Engineer: An arginine on one of the target's helices meets the light chain of our antibody Fv. The target is a putative restriction endonuclease from the Bathymodiolus azoricus thioautotrophic gill symbiont.

Target: MSTAQGNMADIVCDYGDFGLTVEVTMQGGQRQYETEGEPVTRHLAKVKRETDKPAYCFFIAPNINEACIAYFYGLHKINISYYGGKSTIVPLPLSIFLKNG

Starting Fv: VH: DVQLQESGPSLVKPSQTLSLTCSVTGDSVTSKRWSWIRKFPGNRLEYMGFVGYDGETFYNPSLKSRISITRDTSKNQYYLDLNSVTTEDTATYYCANLNKDYWGQGTLVTVSA VL: DIVLTQSPATLSVTPGNSVSLSCRASQSVENELHWYQQKSHESPRLLIKYASQLVSGIPSRFSGSGSGTDFTLSINSVETEDFGMYFCQQRETDLPTFGGGTKLEIK

H: and L: mark the binder's heavy and light chains, target residues have no prefix, and numbering is sequential along each chain. What surrounds that arginine?

Analyst: R49 forms a salt bridge with L:D94 and hydrogen bonds with the backbone of L:R91 and L:E92. Nearby, D52 meets H:K32, H:R33, H:N97 and H:N99, while the loop from N79 to K86 faces CDR-H2. All structures and outcomes here are computed predictions, not measurements.

Engineer: If L:E32L goes into CDR-L1, is the complex more or less stable?

Analyst: Less stable, by prediction, so the starting design stays. The glutamate sits near the like charge of E50, which makes removing it look attractive. Yet with leucine the binder has no reliable placement, so contacts cannot explain the loss.

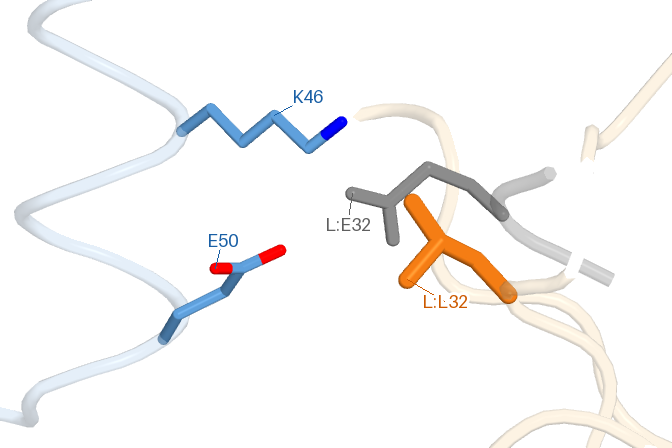
L:E32L beside K46 and E50, with the old side chain gray, the new one orange and target residues blue. Dashes in these pictures mark polar contacts in a single prediction; some don't hold up in repeat predictions, and the text doesn't count them.

Engineer: How do you rate H:F58A, in CDR-H2?

Analyst: Beneficial, the prediction says, and it becomes the best design so far. Alanine rests against S81 as phenylalanine does, but now H:F50 reaches G84, and the backbones of H:T57 and H:Y59 hydrogen-bond to N79 and S81 respectively. Removing the ring probably lets this strand settle closer to the target loop.

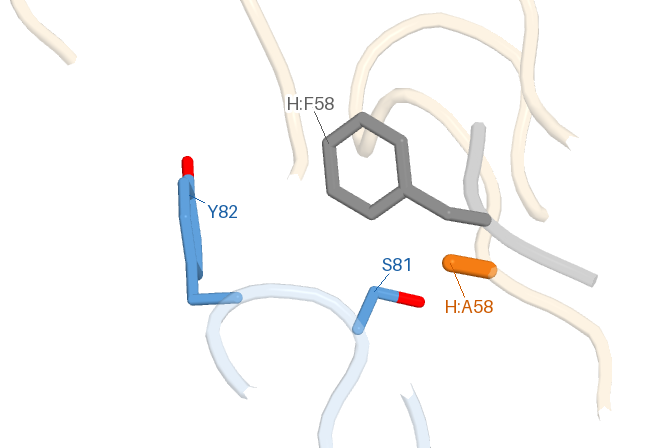
H:F58A with target residues S81 and Y82.

Engineer: Briefly: H:E56D and binding?

Analyst: It is predicted to improve it, and the edit is kept. This CDR-H2 glutamate only grazes N79, G84, G85 and K86. Aspartate lies against G85 and K86, with a salt bridge to the lysine and a hydrogen bond to its backbone, although L:D94 loses touch with Y82. The shorter side chain seems to place the same charge where the loop can use it.

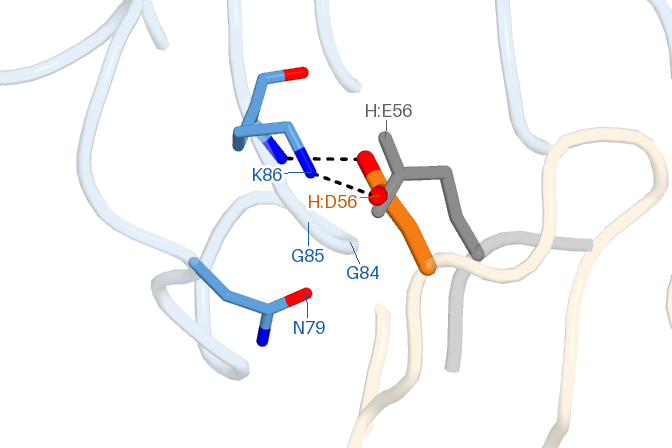
H:E56D with target residues N79, G84, G85 and K86.

Engineer: Characterise the binding outcome of H:A58L.

Analyst: Greatly impaired binding is predicted, so alanine stays. Leucine still touches S81, but H:F50 leaves G84, H:D56 leaves G85, and H:Y53 loses its hydrogen bond to the K53 backbone. Bulk here appears to prop the surfaces apart.

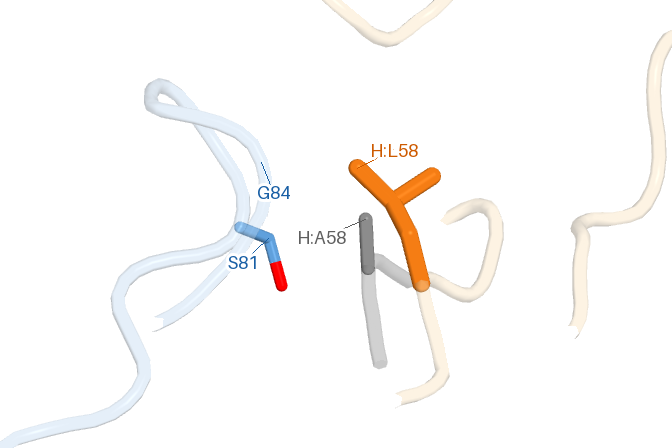
H:A58L with target residues S81 and G84.

Engineer: After L:E32D, how well does the Fv bind?

Analyst: About as well as before, by prediction, and this step is not carried forward. In the best design so far, L:E32 has a salt bridge to K46 while remaining near E50, and aspartate does likewise. Elsewhere, H:R33 stops nestling against K48 but lies near its positive charge. Given the leucine result, charge may matter more than length at L:32.

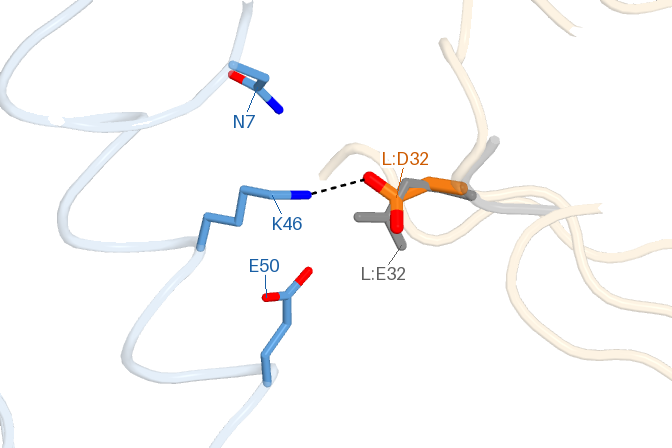
L:E32D with target residues N7, K46 and E50.

Engineer: With H:D56Y, is the complex more or less stable?

Analyst: Less stable, as modelled, so aspartate remains. Tyrosine spreads over N79, G84 and G85 and hydrogen-bonds to the S81 backbone, but gives up K86. H:R33 also loses contacts with K48 and D52, and H:F50 with G84. New contacts from H:N99 and L:Y50 to E50 apparently do not compensate.

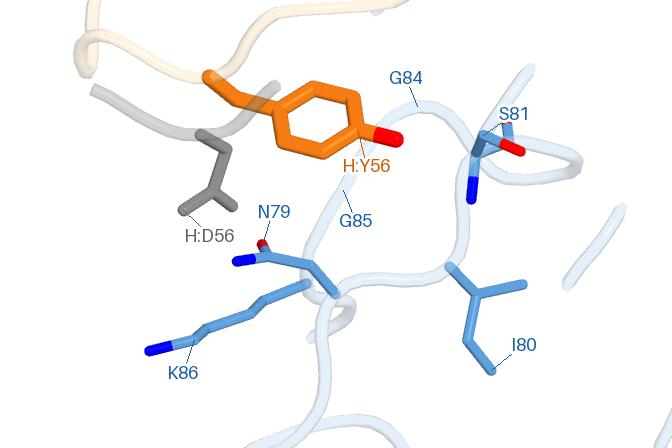
H:D56Y with target residues including N79, S81, G84, G85 and K86.

Engineer: Rate L:T93V, in CDR-L3.

Analyst: Neutral, according to the prediction, and threonine stays. Both similarly shaped side chains lean on Y82, suggesting the hydroxyl is dispensable. L:D94 loses contact with Y83 and L:L95 with S81, at no evident cost.

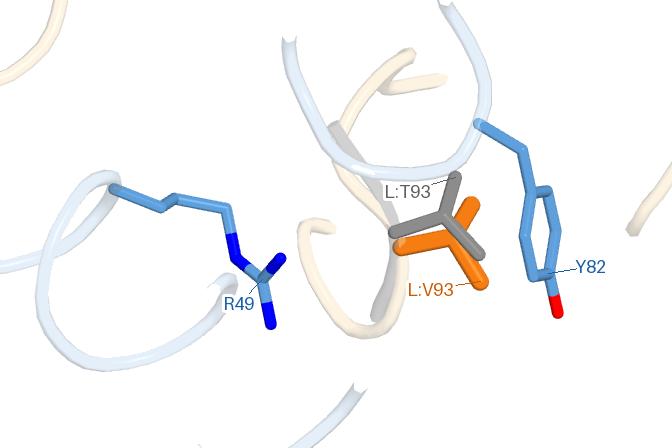
L:T93V with target residues R49 and Y82.

Engineer: In short, what does H:D56K plus L:E92N do to binding?

Analyst: The pair is predicted to impair it severely and is dropped. Beforehand, H:D56 pairs with K86 and the L:E92 backbone bonds to R49; afterwards, no dependable arrangement emerges. A lysine facing K86 would plausibly be repelled, but this step cannot separate the edits.

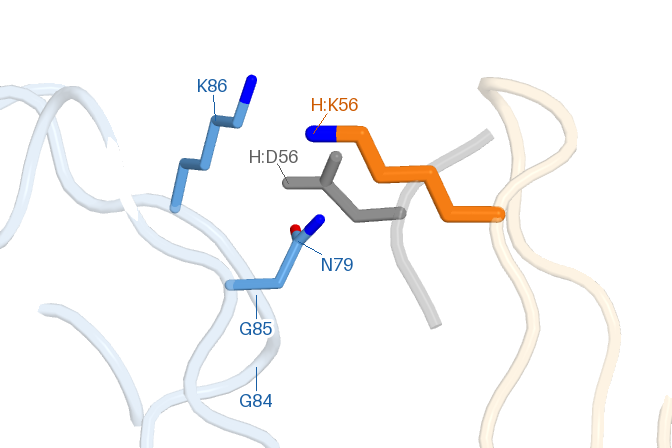
H:D56K with target residues N79, G84, G85 and K86.

Engineer: How would you characterise H:A58Y?

Analyst: Much weaker predicted binding, so alanine is retained. Tyrosine keeps the S81 contact and L:E92 gains a salt bridge to K46. However, H:F50 parts from G84, and H:D56 loses G85 and its bond to the K86 backbone. Phenylalanine, leucine and tyrosine all trail alanine, which suggests a tight space.

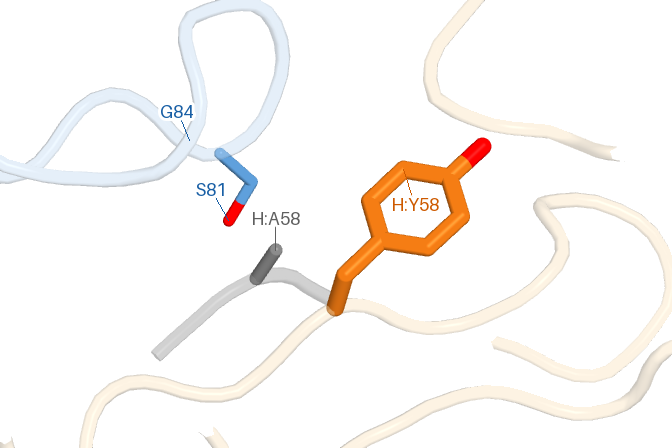
H:A58Y with target residues S81 and G84.

Engineer: And after H:Y59R, next door, how well does it bind?

Analyst: It is expected to bind about as well as before, and tyrosine stays. Either residue hydrogen-bonds to S81 through its own backbone, probably the reason such a different side chain is tolerated.

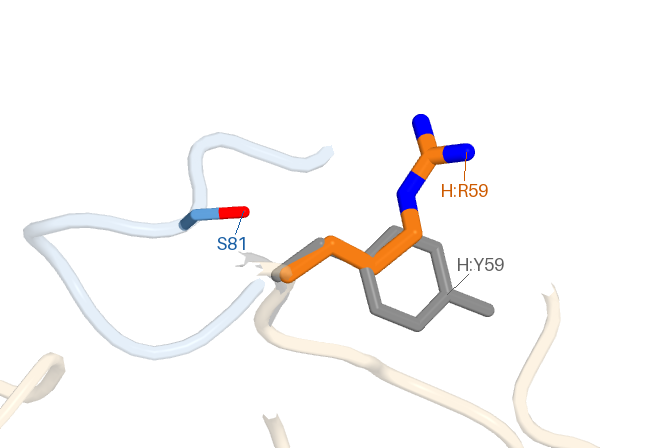
H:Y59R with target residue S81.

Engineer: If H:K32F and H:R33K go into CDR-H1 together, what happens to the complex's stability?

Analyst: It is predicted to fall sharply, and neither is kept. In the best design so far, H:K32 lies against D52, while H:R33 lies along K48 and R49 and bonds to D52 through its backbone. The variant cannot be placed with confidence. Disturbing the fit around D52 is a possible cause, through either edit or both.

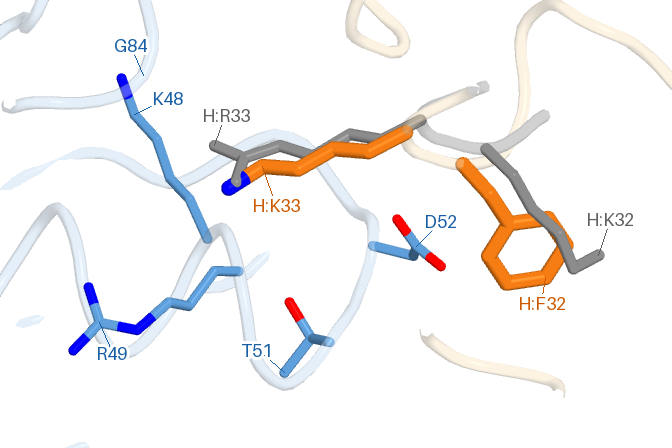
H:K32F and H:R33K laid onto the earlier design's pose, with target residues including K48, R49 and D52.

Engineer: What is your rating of H:D56T?

Analyst: Very harmful, by prediction, so it is discarded. Threonine merely brushes N79, G84 and G85, with none of aspartate's bonds to K86. The contacts of H:R33 with K48 and H:F50 with G84 also go, as does the H:T57 backbone bond to N79. Being small and polar seems insufficient without the carboxylate.

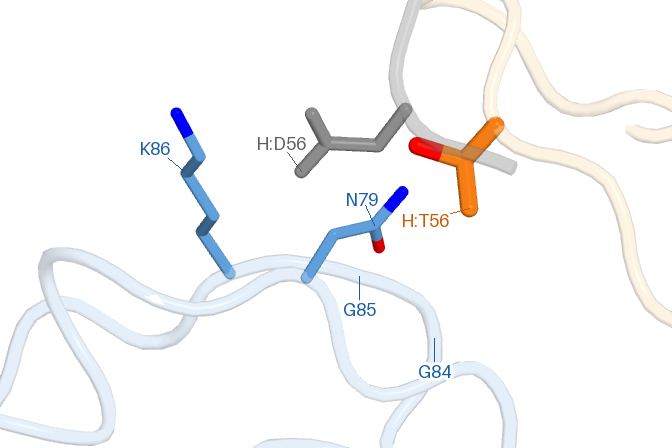
H:D56T with target residues N79, G84, G85 and K86.

Engineer: Briefly: H:N97K in CDR-H3 with L:Y50Q in CDR-L2?

Analyst: They greatly impair predicted binding and are left out. Lysine replaces asparagine's hydrogen bond to D52 with a salt bridge, while glutamine loses tyrosine's faint touch on E50. H:T57 gains a bond to N79 and L:E30 a salt bridge to K46, but H:R33 loses K48, and H:Y53 loses D52 and its bond to the K53 backbone. New charge pairs may not repay a disturbed fit, though neither edit can be singled out.

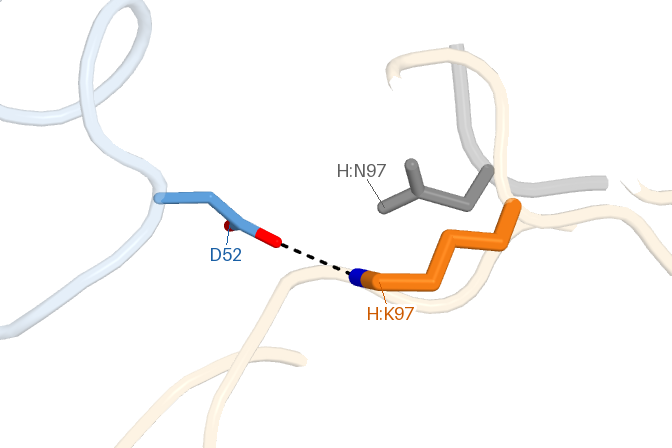
H:N97K with target residue D52.

Engineer: Characterise H:Y53H, in CDR-H2, combined with L:E32D.

Analyst: Improved binding is predicted, and both join the best design so far. Tyrosine covers D52, K53 and P54 and bonds to the K53 backbone, whereas histidine here rests only on P54. L:D32 remains near E50 but lacks the K46 salt bridge. Because L:E32D alone is neutral, the histidine probably supplies the gain, alone or in concert with it. The contacts do not show why.

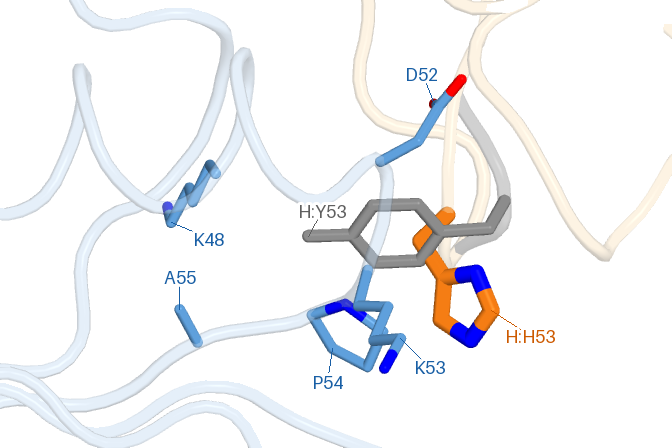
H:Y53H with target residues including D52, K53 and P54.

Engineer: After H:D56P and H:N99H, how well does the Fv bind?

Analyst: Far less well, as computed, so both are rejected. H:D56 holds G85 and K86, and H:N99 in CDR-H3 bonds to the R49 backbone and touches D52. With the edits there is no trustworthy pose. Proline removes the charge and constrains the backbone, and histidine may not reproduce asparagine's bonding geometry, so either could contribute.

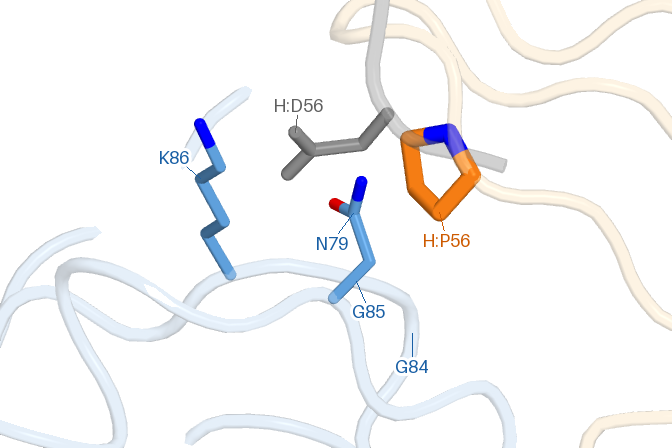
H:D56P with target residues N79, G84, G85 and K86.

Engineer: With L:E92V, L:D94E and L:L95S in CDR-L3, is the complex more or less stable?

Analyst: More stable, by prediction, and all are carried forward. Valine preserves the backbone bond to R49. L:E94 keeps aspartate's salt bridge to R49 and its contacts with Y83 and G84, and now also lies against R49 and Y82. Serine gives up leucine's contact with S81, and H:R33 shifts its packing from R49 to D52. The longer acid may fit better, but the credit belongs to the set.

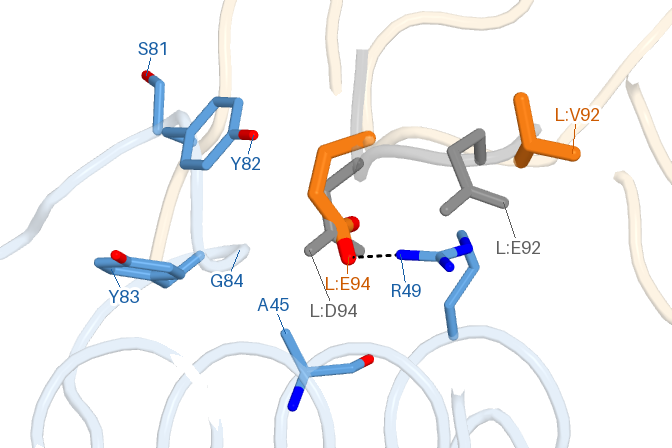
L:D94E and L:E92V with target residues including R49, Y82, Y83 and G84.

Engineer: Rate H:N99Q together with L:E94L.

Analyst: Very harmful, the prediction says, and neither is adopted. Glutamine still bonds to the R49 backbone and touches D52, but rests against E50 instead of bonding to its backbone. Leucine loses the R49 salt bridge and sits against S81 and G84, bonding to S81 through its backbone. The binder shifts: L:I2 and L:S28 meet Y82 and L:E30 meets R42, while H:R33 loses contacts with K48 and D52, and H:F50 with G84. Losing the charge pair may release the pose, although the edits are not tested apart.

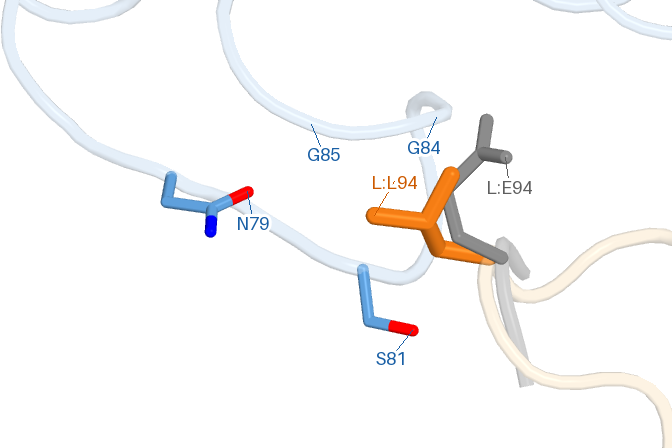
L:E94L, with the old binder laid onto the new pose, beside target residues N79, S81, G84 and G85.

Engineer: Which design is best overall?

Analyst: The one carrying H:Y53H, H:E56D, H:F58A, L:E32D, L:E92V, L:D94E and L:L95S. It is predicted to bind far better than the start, with a confidently modelled interface.

Final Fv: VH: DVQLQESGPSLVKPSQTLSLTCSVTGDSVTSKRWSWIRKFPGNRLEYMGFVGHDGDTAYNPSLKSRISITRDTSKNQYYLDLNSVTTEDTATYYCANLNKDYWGQGTLVTVSA VL: DIVLTQSPATLSVTPGNSVSLSCRASQSVENDLHWYQQKSHESPRLLIKYASQLVSGIPSRFSGSGSGTDFTLSINSVETEDFGMYFCQQRVTESPTFGGGTKLEIK

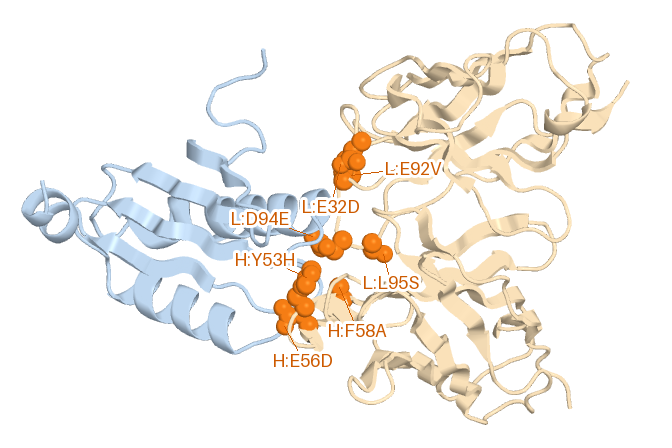
The whole final complex, with the target pale blue, the binder pale orange and side chains that differ from the start as orange spheres.

Engineer: So what does this target want from a binder?

Analyst: The predictions most clearly favor a close fit of CDR-H2 against the loop from N79 to K86. That means aspartate at H:56 to pair with K86 and a small alanine at H:58, which seems to let H:F50 and the backbones of H:T57 and H:Y59 reach the loop.

Around D52, they favor histidine at H:53, which in the final complex bonds to the D52 backbone and rests against D52, K53 and P54. They also favor keeping H:K32, H:R33, H:N97 and H:N99, and an acid at L:94 for R49, though that evidence comes from combined edits. Either acid serves at L:32, and H:59 and L:93 tolerate the substitutions tried.

They argue against bulk at H:58, replacing the aspartate at H:56, and trading the acid at L:32 for leucine.